# Fitting a minibinder to an acylphosphatase, side chain by side chain

A tyrosine sits on a helix just past a glycine-rich loop in our target, an acylphosphatase from a PVC group bacterium. That ring, the loop and their neighbours form the site for a 74-residue minibinder.

The target sequence: MKGHSKQHIRCIFHGRVQGVGFRYTTLHVAGRYDVAGHVRNMPDGTVELVAEGAPGEIEKFIAEVEKRMERYISHKTVERSNQIAGLEGFDIAF

The starting binder: SREEELRFAREMLKEFWRWLKKQGIIPEDVTFEEALEMMAAGALKKYKPLVDDFGYPLRLVMEDERRRGRRRRQ

Modelled complex:
């Protein structure tokens, strides 16, 4: 059976990514896609983005966040999984 | 460009201002310009961690307003 399988993704964004509106921008963009998860500032100065949803939705969501914040991002690391946590809604985590 | 960066910063702050209104954090009759002054003056102290997320955009916009004020005084 062809699946509409969800994907779980965890991105860590590096660069000048805190104090530049990254979390709010991510929250705003998330409202335009069918994704669940969170965005959080990490103590080491990075930003963590966790998202669950269809792979195409996640790809579009992350691409738009990256486009908007590209001047601040030096690189990201990505972990993908089919182990779904069942996240609902999208919010800023602290 | 600097113009593009300022436009982006203002857009980000406007979206945050709308969010503040939607959450009931600020009254419906507060204008965007009033909200900018509140954020810059630290009047939203309870929400400081959220306001601090916009440290750079807010500084950029407030510096631009200050420069425009100096040009008008000349």
């Amino acid at each position: 059976m062809k699946g509409h399988s969800k994907q779980h993704i965890r991105c860590i964004f590096h660069g000048r990514v805190q104090g530049v509106g990254f979390r709010y921008t991510t929250l705003h963009v998330a409202g335009r896609y069918d994704v669940a998860g969170h965005v959080r500032n990490m103590p080491d100065g990075t930003v963590e983005l966790v998202a669950e949803g269809a792979p195409g939705e996640i790809e579009k969501f992350i691409a738009e966040v990256e486009k908007r914040m590209e001047r601040y991002i030096s690189h990201k690391t990505v972990e993908r999984s089919n182990q779904i946590a069942g996240l609902e809604g999208f919010d800023i985590a602290f | 460009s600097r113009e593009e960066e300022l436009r982006f910063a203002r857009e980000m702050l406007k979206e945050f201002w709308r969010w503040l209104k939607k959450q009931g954090i600020i009254p419906e009759d507060v204008t965007f310009e009033e909200a900018l002054e509140m954020m810059a003056a630290g009047a939203l102290k309870k929400y400081k961690p959220l306001v601090d997320d916009f440290g750079y955009p807010l500084r950029l916009v407030m510096e631009d307003e200050r420069r425009r004020g100096r040009r008008r005084r000349q």

Every structure here is computed, and every verdict on binding comes from a prediction rather than an experiment.

At the start, the binder's first helix lies against the target's Gly21, Tyr24 and Arg71, while its third meets the loop at Gly19 to Gly21. Each mutant changes one binder residue and is compared with the current lead, the best design so far.

## 1. Met12 to Asn

Does Met12 to Asn make a better binder? No, it is predicted to make a poorer one. Met12 rests on the target's Gly21, and the mutant has no reliable pose. A short, polar amide is probably a bad substitute for a long, greasy chain here.

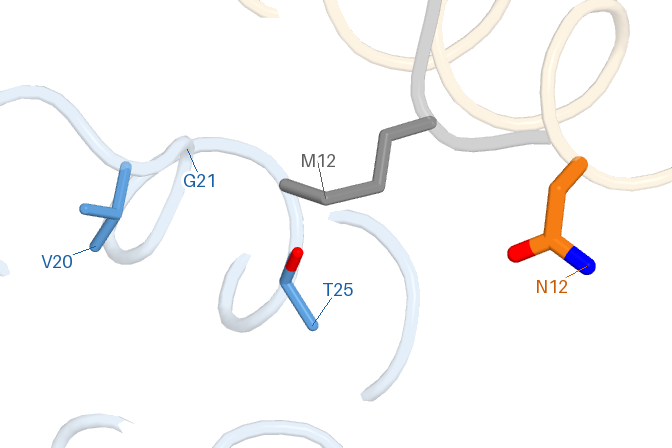
Met12 to Asn, overlaid on the earlier pose near Val20, Gly21 and Thr25, with the old side chain gray, the new one orange and target residues blue. Only one of the repeated predictions is pictured each time, with dashes for its possible hydrogen bonds; the description keeps to bonds found in a majority of the models.

## 2. Pro57 to Ala

Does Pro57 to Ala retain, exceed or fall short of the lead's binding? It exceeds it in the prediction and becomes the current lead. Proline leans on the target's Val20 but has no backbone NH. Alanine supplies one, which likely explains its new backbone hydrogen bond with the target's Gly19. The binder's Asp53 also gains a bond to the backbone of target Phe22, and its Tyr56 settles against Gly19.

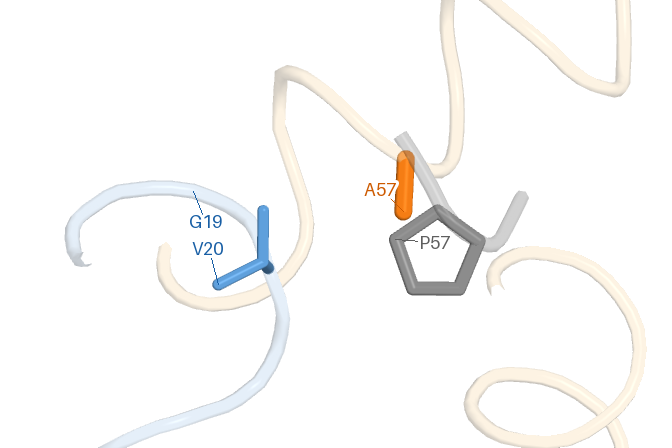
Pro57 to Ala, with the target's Gly19 and Val20.

## 3. Phe16 to Met

Suppose Phe16 becomes Met: what happens to binding? It is expected to weaken. Phe16 lies against the target's Tyr24, whereas methionine holds no lasting contact. The binder's Leu50 picks up Tyr24, but apparently cannot replace the meeting of two rings.

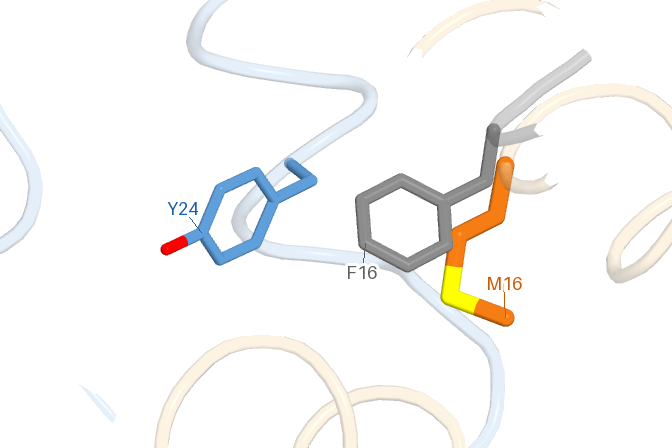
Phe16 to Met, with the target's Tyr24.

## 4. Tyr56 to Lys

If the lead acquires Tyr56 to Lys, which way does binding move? Sharply downward, by prediction. Tyr56 presses on the target's Arg16 and Gly19 and shares a backbone hydrogen bond with Gly19. The mutant finds no convincing pose, perhaps because lysine removes a flat surface and brings positive charge near an arginine.

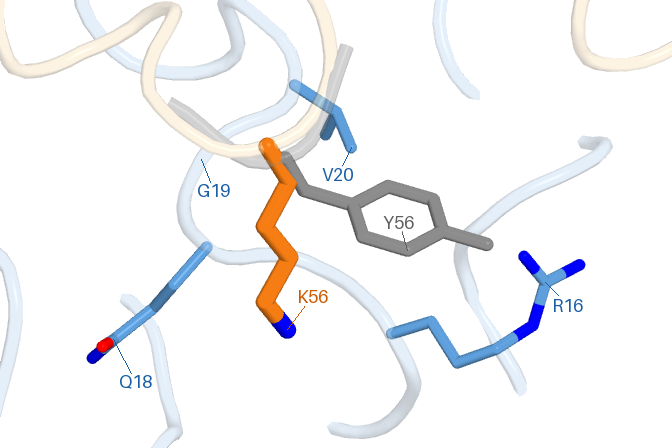
Tyr56 to Lys, with the target's Arg16, Gln18, Gly19 and Val20.

## 5. Leu50 to Glu

Would we regret ordering Leu50 to Glu? Probably, as predicted binding is far worse. Leu50 only grazes the target's Ile92, yet the mutant cannot be placed with confidence. A charge may be costly in this oily neighbourhood, or leucine may support the binder's own fold.

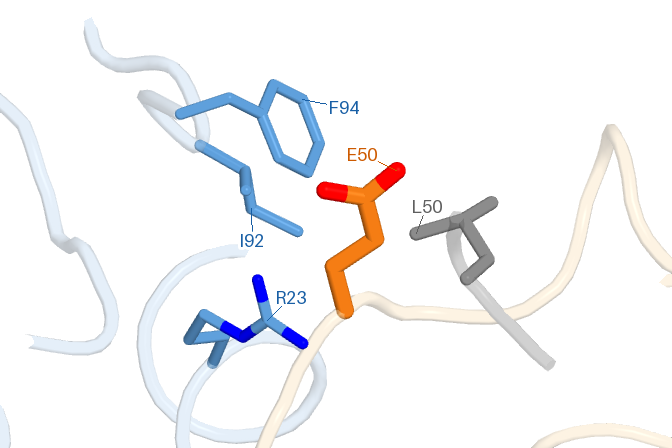
Leu50 to Glu, overlaid on the earlier pose near the target's Arg23, Ile92 and Phe94.

## 6. Asp52 to Pro

Is the Asp52 to Pro mutant the better binder? No, it is predicted to be much poorer. Asp52 merely brushes the target's Gly19 and Arg23, and with proline no dependable pose emerges. Proline could distort this stretch of helix, though the loss of aspartate itself may matter too.

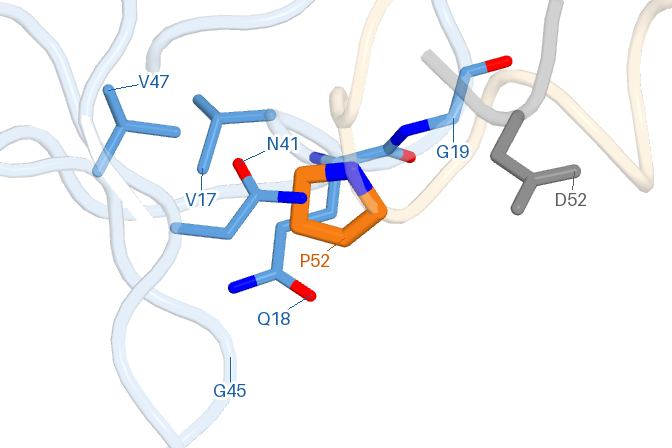
Asp52 to Pro, overlaid on the earlier pose near the target's Val17, Gln18, Gly19, Asn41, Gly45 and Val47.

## 7. Phe54 to His

Does Phe54 to His match, beat or trail the lead? It trails far behind in computed binding. Phe54 covers the target's Gly21 and Tyr24, while the mutant has no trustworthy pose. Histidine's smaller, polar ring seems ill suited to a spot with no obvious partner for its nitrogens.

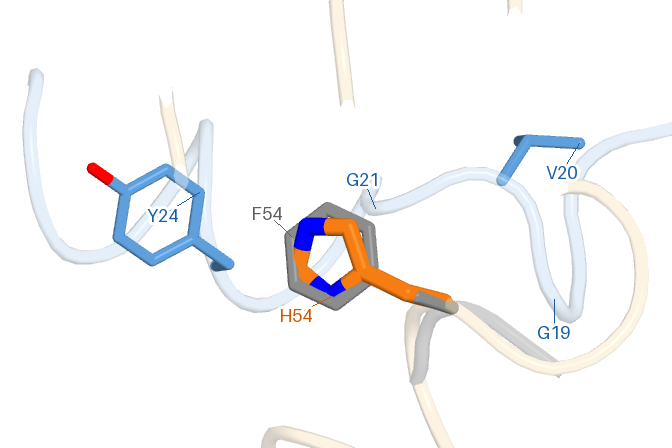
Phe54 to His, with the target's Gly19, Val20, Gly21 and Tyr24.

## 8. Pro49 to Phe

What would introducing Pro49 to Phe do? Predicted binding improves, and this mutant becomes the current lead. Proline rests on the target's Phe94, while phenylalanine reaches Ile92 as well, plausibly burying more hydrophobic surface. Elsewhere, the binder's Phe8 gains a backbone hydrogen bond to target Tyr72, its Met12 meets that same tyrosine, and its Leu50 meets target Tyr24.

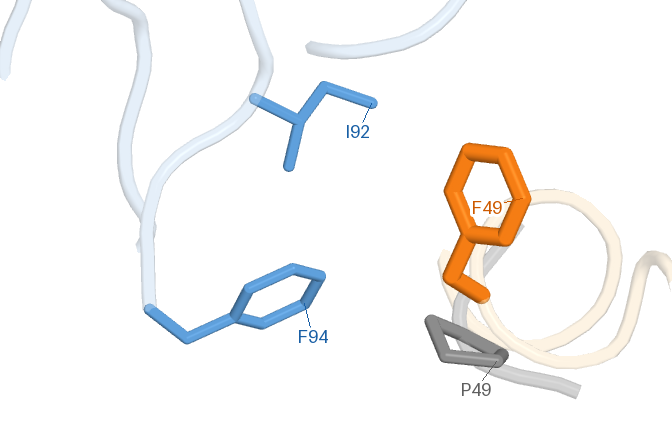
Pro49 to Phe, with the target's Ile92 and Phe94.

## 9. Trp19 to His

Where does Trp19 to His send binding? Steeply down, in the model. Trp19 lies against the target's Tyr24 and His28 and hydrogen bonds to His28. The mutant has no credible pose. Histidine can also form hydrogen bonds, but is probably too small to span both residues.

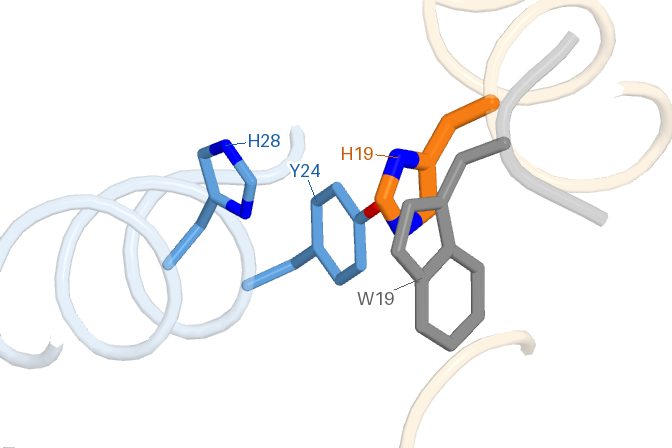
Trp19 to His, with the target's Tyr24 and His28.

## 10. Phe8 to Val

Is Phe8 to Val an order we would regret? Very likely, since predicted binding drops a long way. Phe8 sits on the target's Arg71, and its backbone bonds to Tyr72. Valine touches both but loses the bond, and the binder's Met12 leaves Tyr72. A small, branched side chain may seat this helix less well.

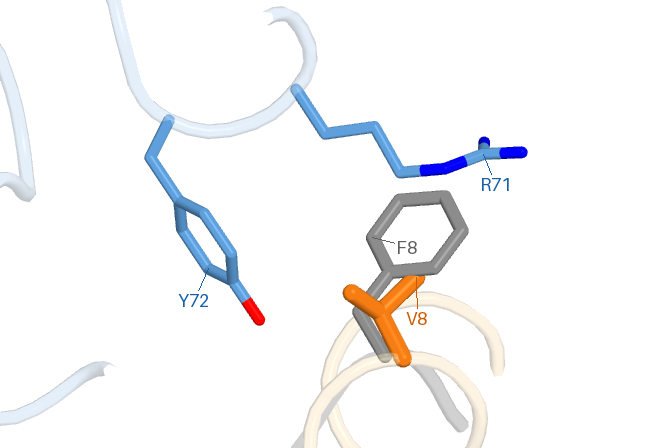
Phe8 to Val, with the target's Arg71 and Tyr72.

## 11. Tyr56 to Lys

On a lead that now carries Phe49, does Tyr56 to Lys give a better binder? No, the prediction is again far poorer. This time lysine keeps both kinds of contact with the target's Gly19 and adds a hydrogen bond to the backbone of Gln18. It loses the packing on Arg16, however, which suggests the ring is worth more than the extra bond.

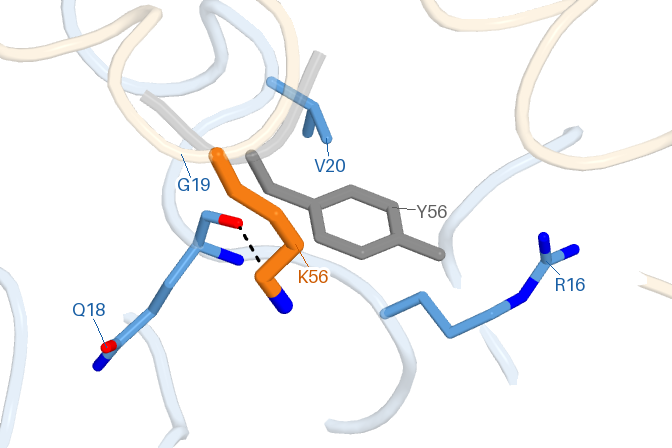
Tyr56 to Lys, with the target's Arg16, Gln18, Gly19 and Val20.

## 12. Glu5 to Lys

Does Glu5 to Lys keep, surpass or fall below the lead's binding? It is predicted to fall well below. Glu5 just skims the target's Arg16, and lysine makes no stable contact. The binder also loses Phe8's hydrogen bond and Met12's packing at target Tyr72. Reversing the charge near an arginine-rich surface may nudge the first helix away.

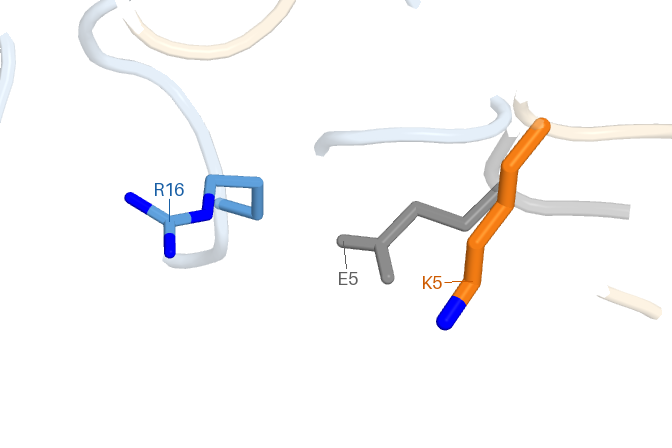
Glu5 to Lys, with the target's Arg16.

## 13. Arg59 to Glu

Suppose we swap Arg59 to Glu: how does binding respond? It is expected to weaken. Neither side chain stays in touch with the target, so the contacts do not explain this result.

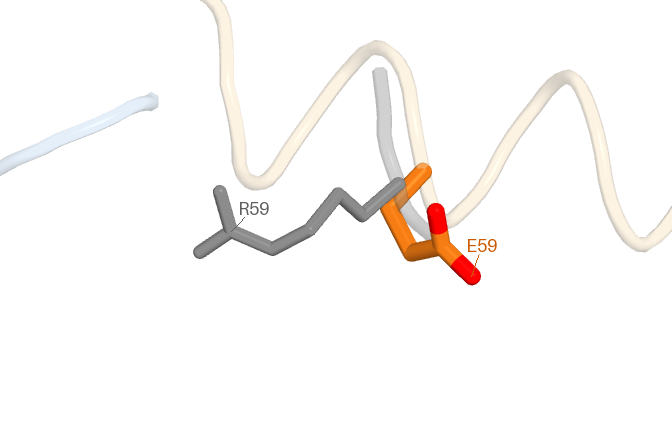
Arg59 to Glu, with no target residue close enough to draw.

## 14. Asp52 to Glu

Which direction does binding take with Asp52 to Glu? A long way down, by prediction. Aspartate grazes the target's Arg23, and glutamate grazes Arg23 and Gly19, which hardly accounts for the drop. Since proline also fares badly, aspartate's particular geometry may help shape the binder here.

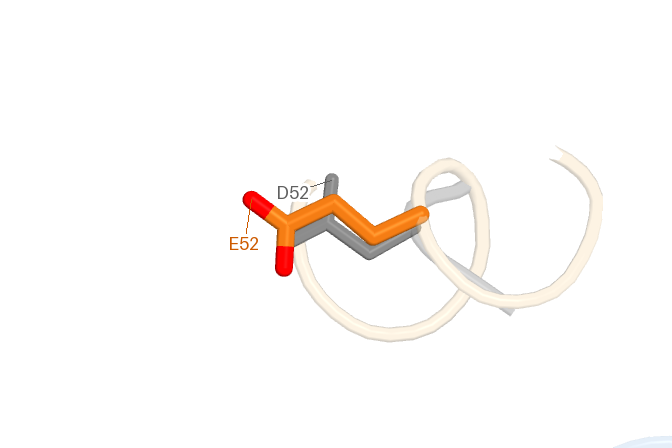
Asp52 to Glu, with no target residue close enough to draw.

## 15. Met12 to Leu

Would ordering Met12 to Leu be cause for regret? Probably, because modelled binding gets worse. In this lead, Met12 reaches the target's Met69 and Tyr72, while leucine meets Val20 instead. The binder's Phe8, Leu50 and Phe54 lose links to target Tyr72, Tyr24 and Val20, respectively. With asparagine also worse, methionine's length and flexibility seem to matter beyond greasiness alone.

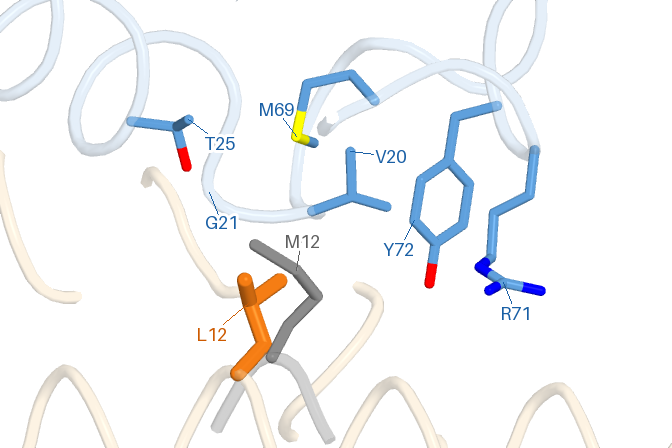
Met12 to Leu, with the target's Val20, Gly21, Thr25, Met69, Arg71 and Tyr72.

## 16. Asp53 to Ala

Does Asp53 to Ala yield a better binder? No, a far poorer one is predicted. Asp53 bonds backbone to backbone with the target's Val20 and Gly21, hydrogen bonds to the backbone of Phe22, Arg23 and Tyr24, and forms a salt bridge with Arg23. Alanine leaves no reliable pose. The carboxylate likely acts as an anchor, nesting among backbone NH groups much as a phosphate would.

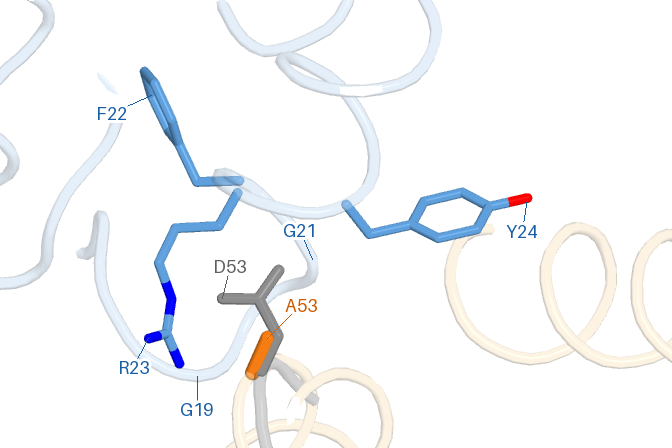
Asp53 to Ala, overlaid on the earlier pose near the target's Gly19, Gly21, Phe22, Arg23 and Tyr24.

## 17. Trp19 to Tyr

Does Trp19 to Tyr equal, outdo or fall short of the lead? It falls far short in predicted binding. Tyrosine keeps the target's Tyr24 but loses both the packing and the hydrogen bond at His28. The binder's Phe8 and Met12 also lose links to target Tyr72, and its Leu50 leaves Tyr24. As with histidine, one ring seems unable to do the work of tryptophan's two.

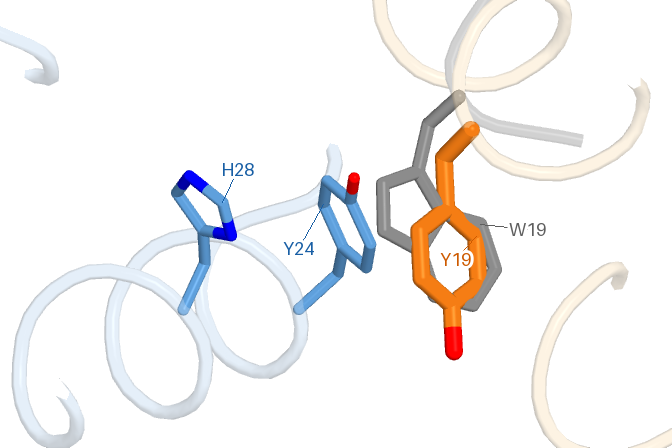
Trp19 to Tyr, with the target's Tyr24 and His28.

## 18. Ala57 to Leu

What happens if Ala57 becomes Leu? Binding is predicted to improve, and the mutant takes the lead. Leucine keeps the backbone bond with the target's Gly19 and adds packing on Val20 and Tyr72, apparently combining alanine's free NH with useful bulk. The binder's Glu5 now touches and hydrogen bonds to Tyr72, and its Tyr56 reaches Val20. In exchange, Phe8 loses its bond to Tyr72, and Met12 leaves Met69 and Tyr72.

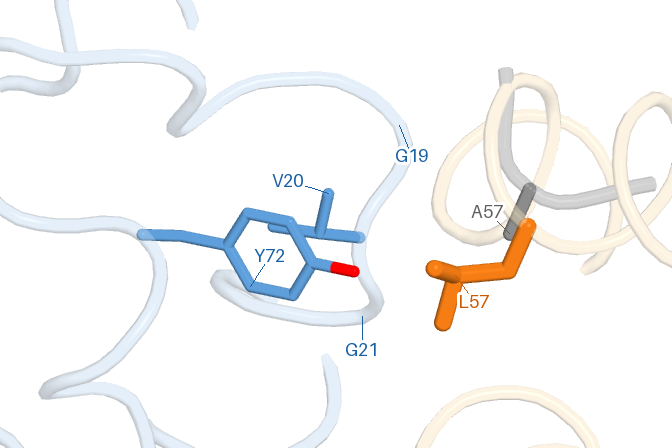
Ala57 to Leu, with the target's Gly19, Val20, Gly21 and Tyr72.

## What this target wants

The best design carries Pro49 to Phe and Pro57 to Leu. Its interface is modelled with confidence, and its predicted binding is far better than the start's.

The final binder: SREEELRFAREMLKEFWRWLKKQGIIPEDVTFEEALEMMAAGALKKYKFLVDDFGYLLRLVMEDERRRGRRRRQ

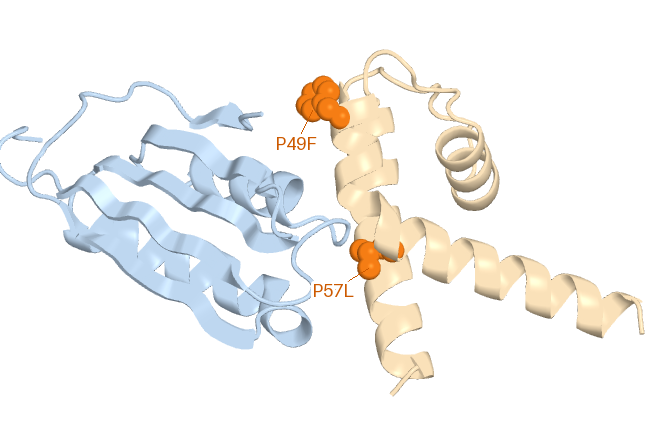
The final complex, with the target pale blue, the binder pale orange and side chains that differ from the start as orange spheres.

The predictions favor a binder that grips the target's glycine-rich loop through its backbone, with Asp53 as the anchor beside target Arg23. Binder positions 55 to 57 bond to the backbone of target Gly19, and position 57 does best with a free NH and a hydrophobic side chain that reaches Val20 and Tyr72.

Around that core, they favor large rings on the binder: Phe16, Phe54 and Trp19 around the target's Tyr24, with Trp19 extending to His28, Tyr56 against Arg16, Phe8 at Arg71 and Tyr72, and Phe49 by Phe94. Binder position 12 prefers flexible methionine.

They argue against smaller or more polar replacements for those rings, lysine at binder positions 5 and 56, glutamate at 50 and 59, and proline at 57. Asp52 is best left alone too, as even a residue that hardly meets the target can be costly to change.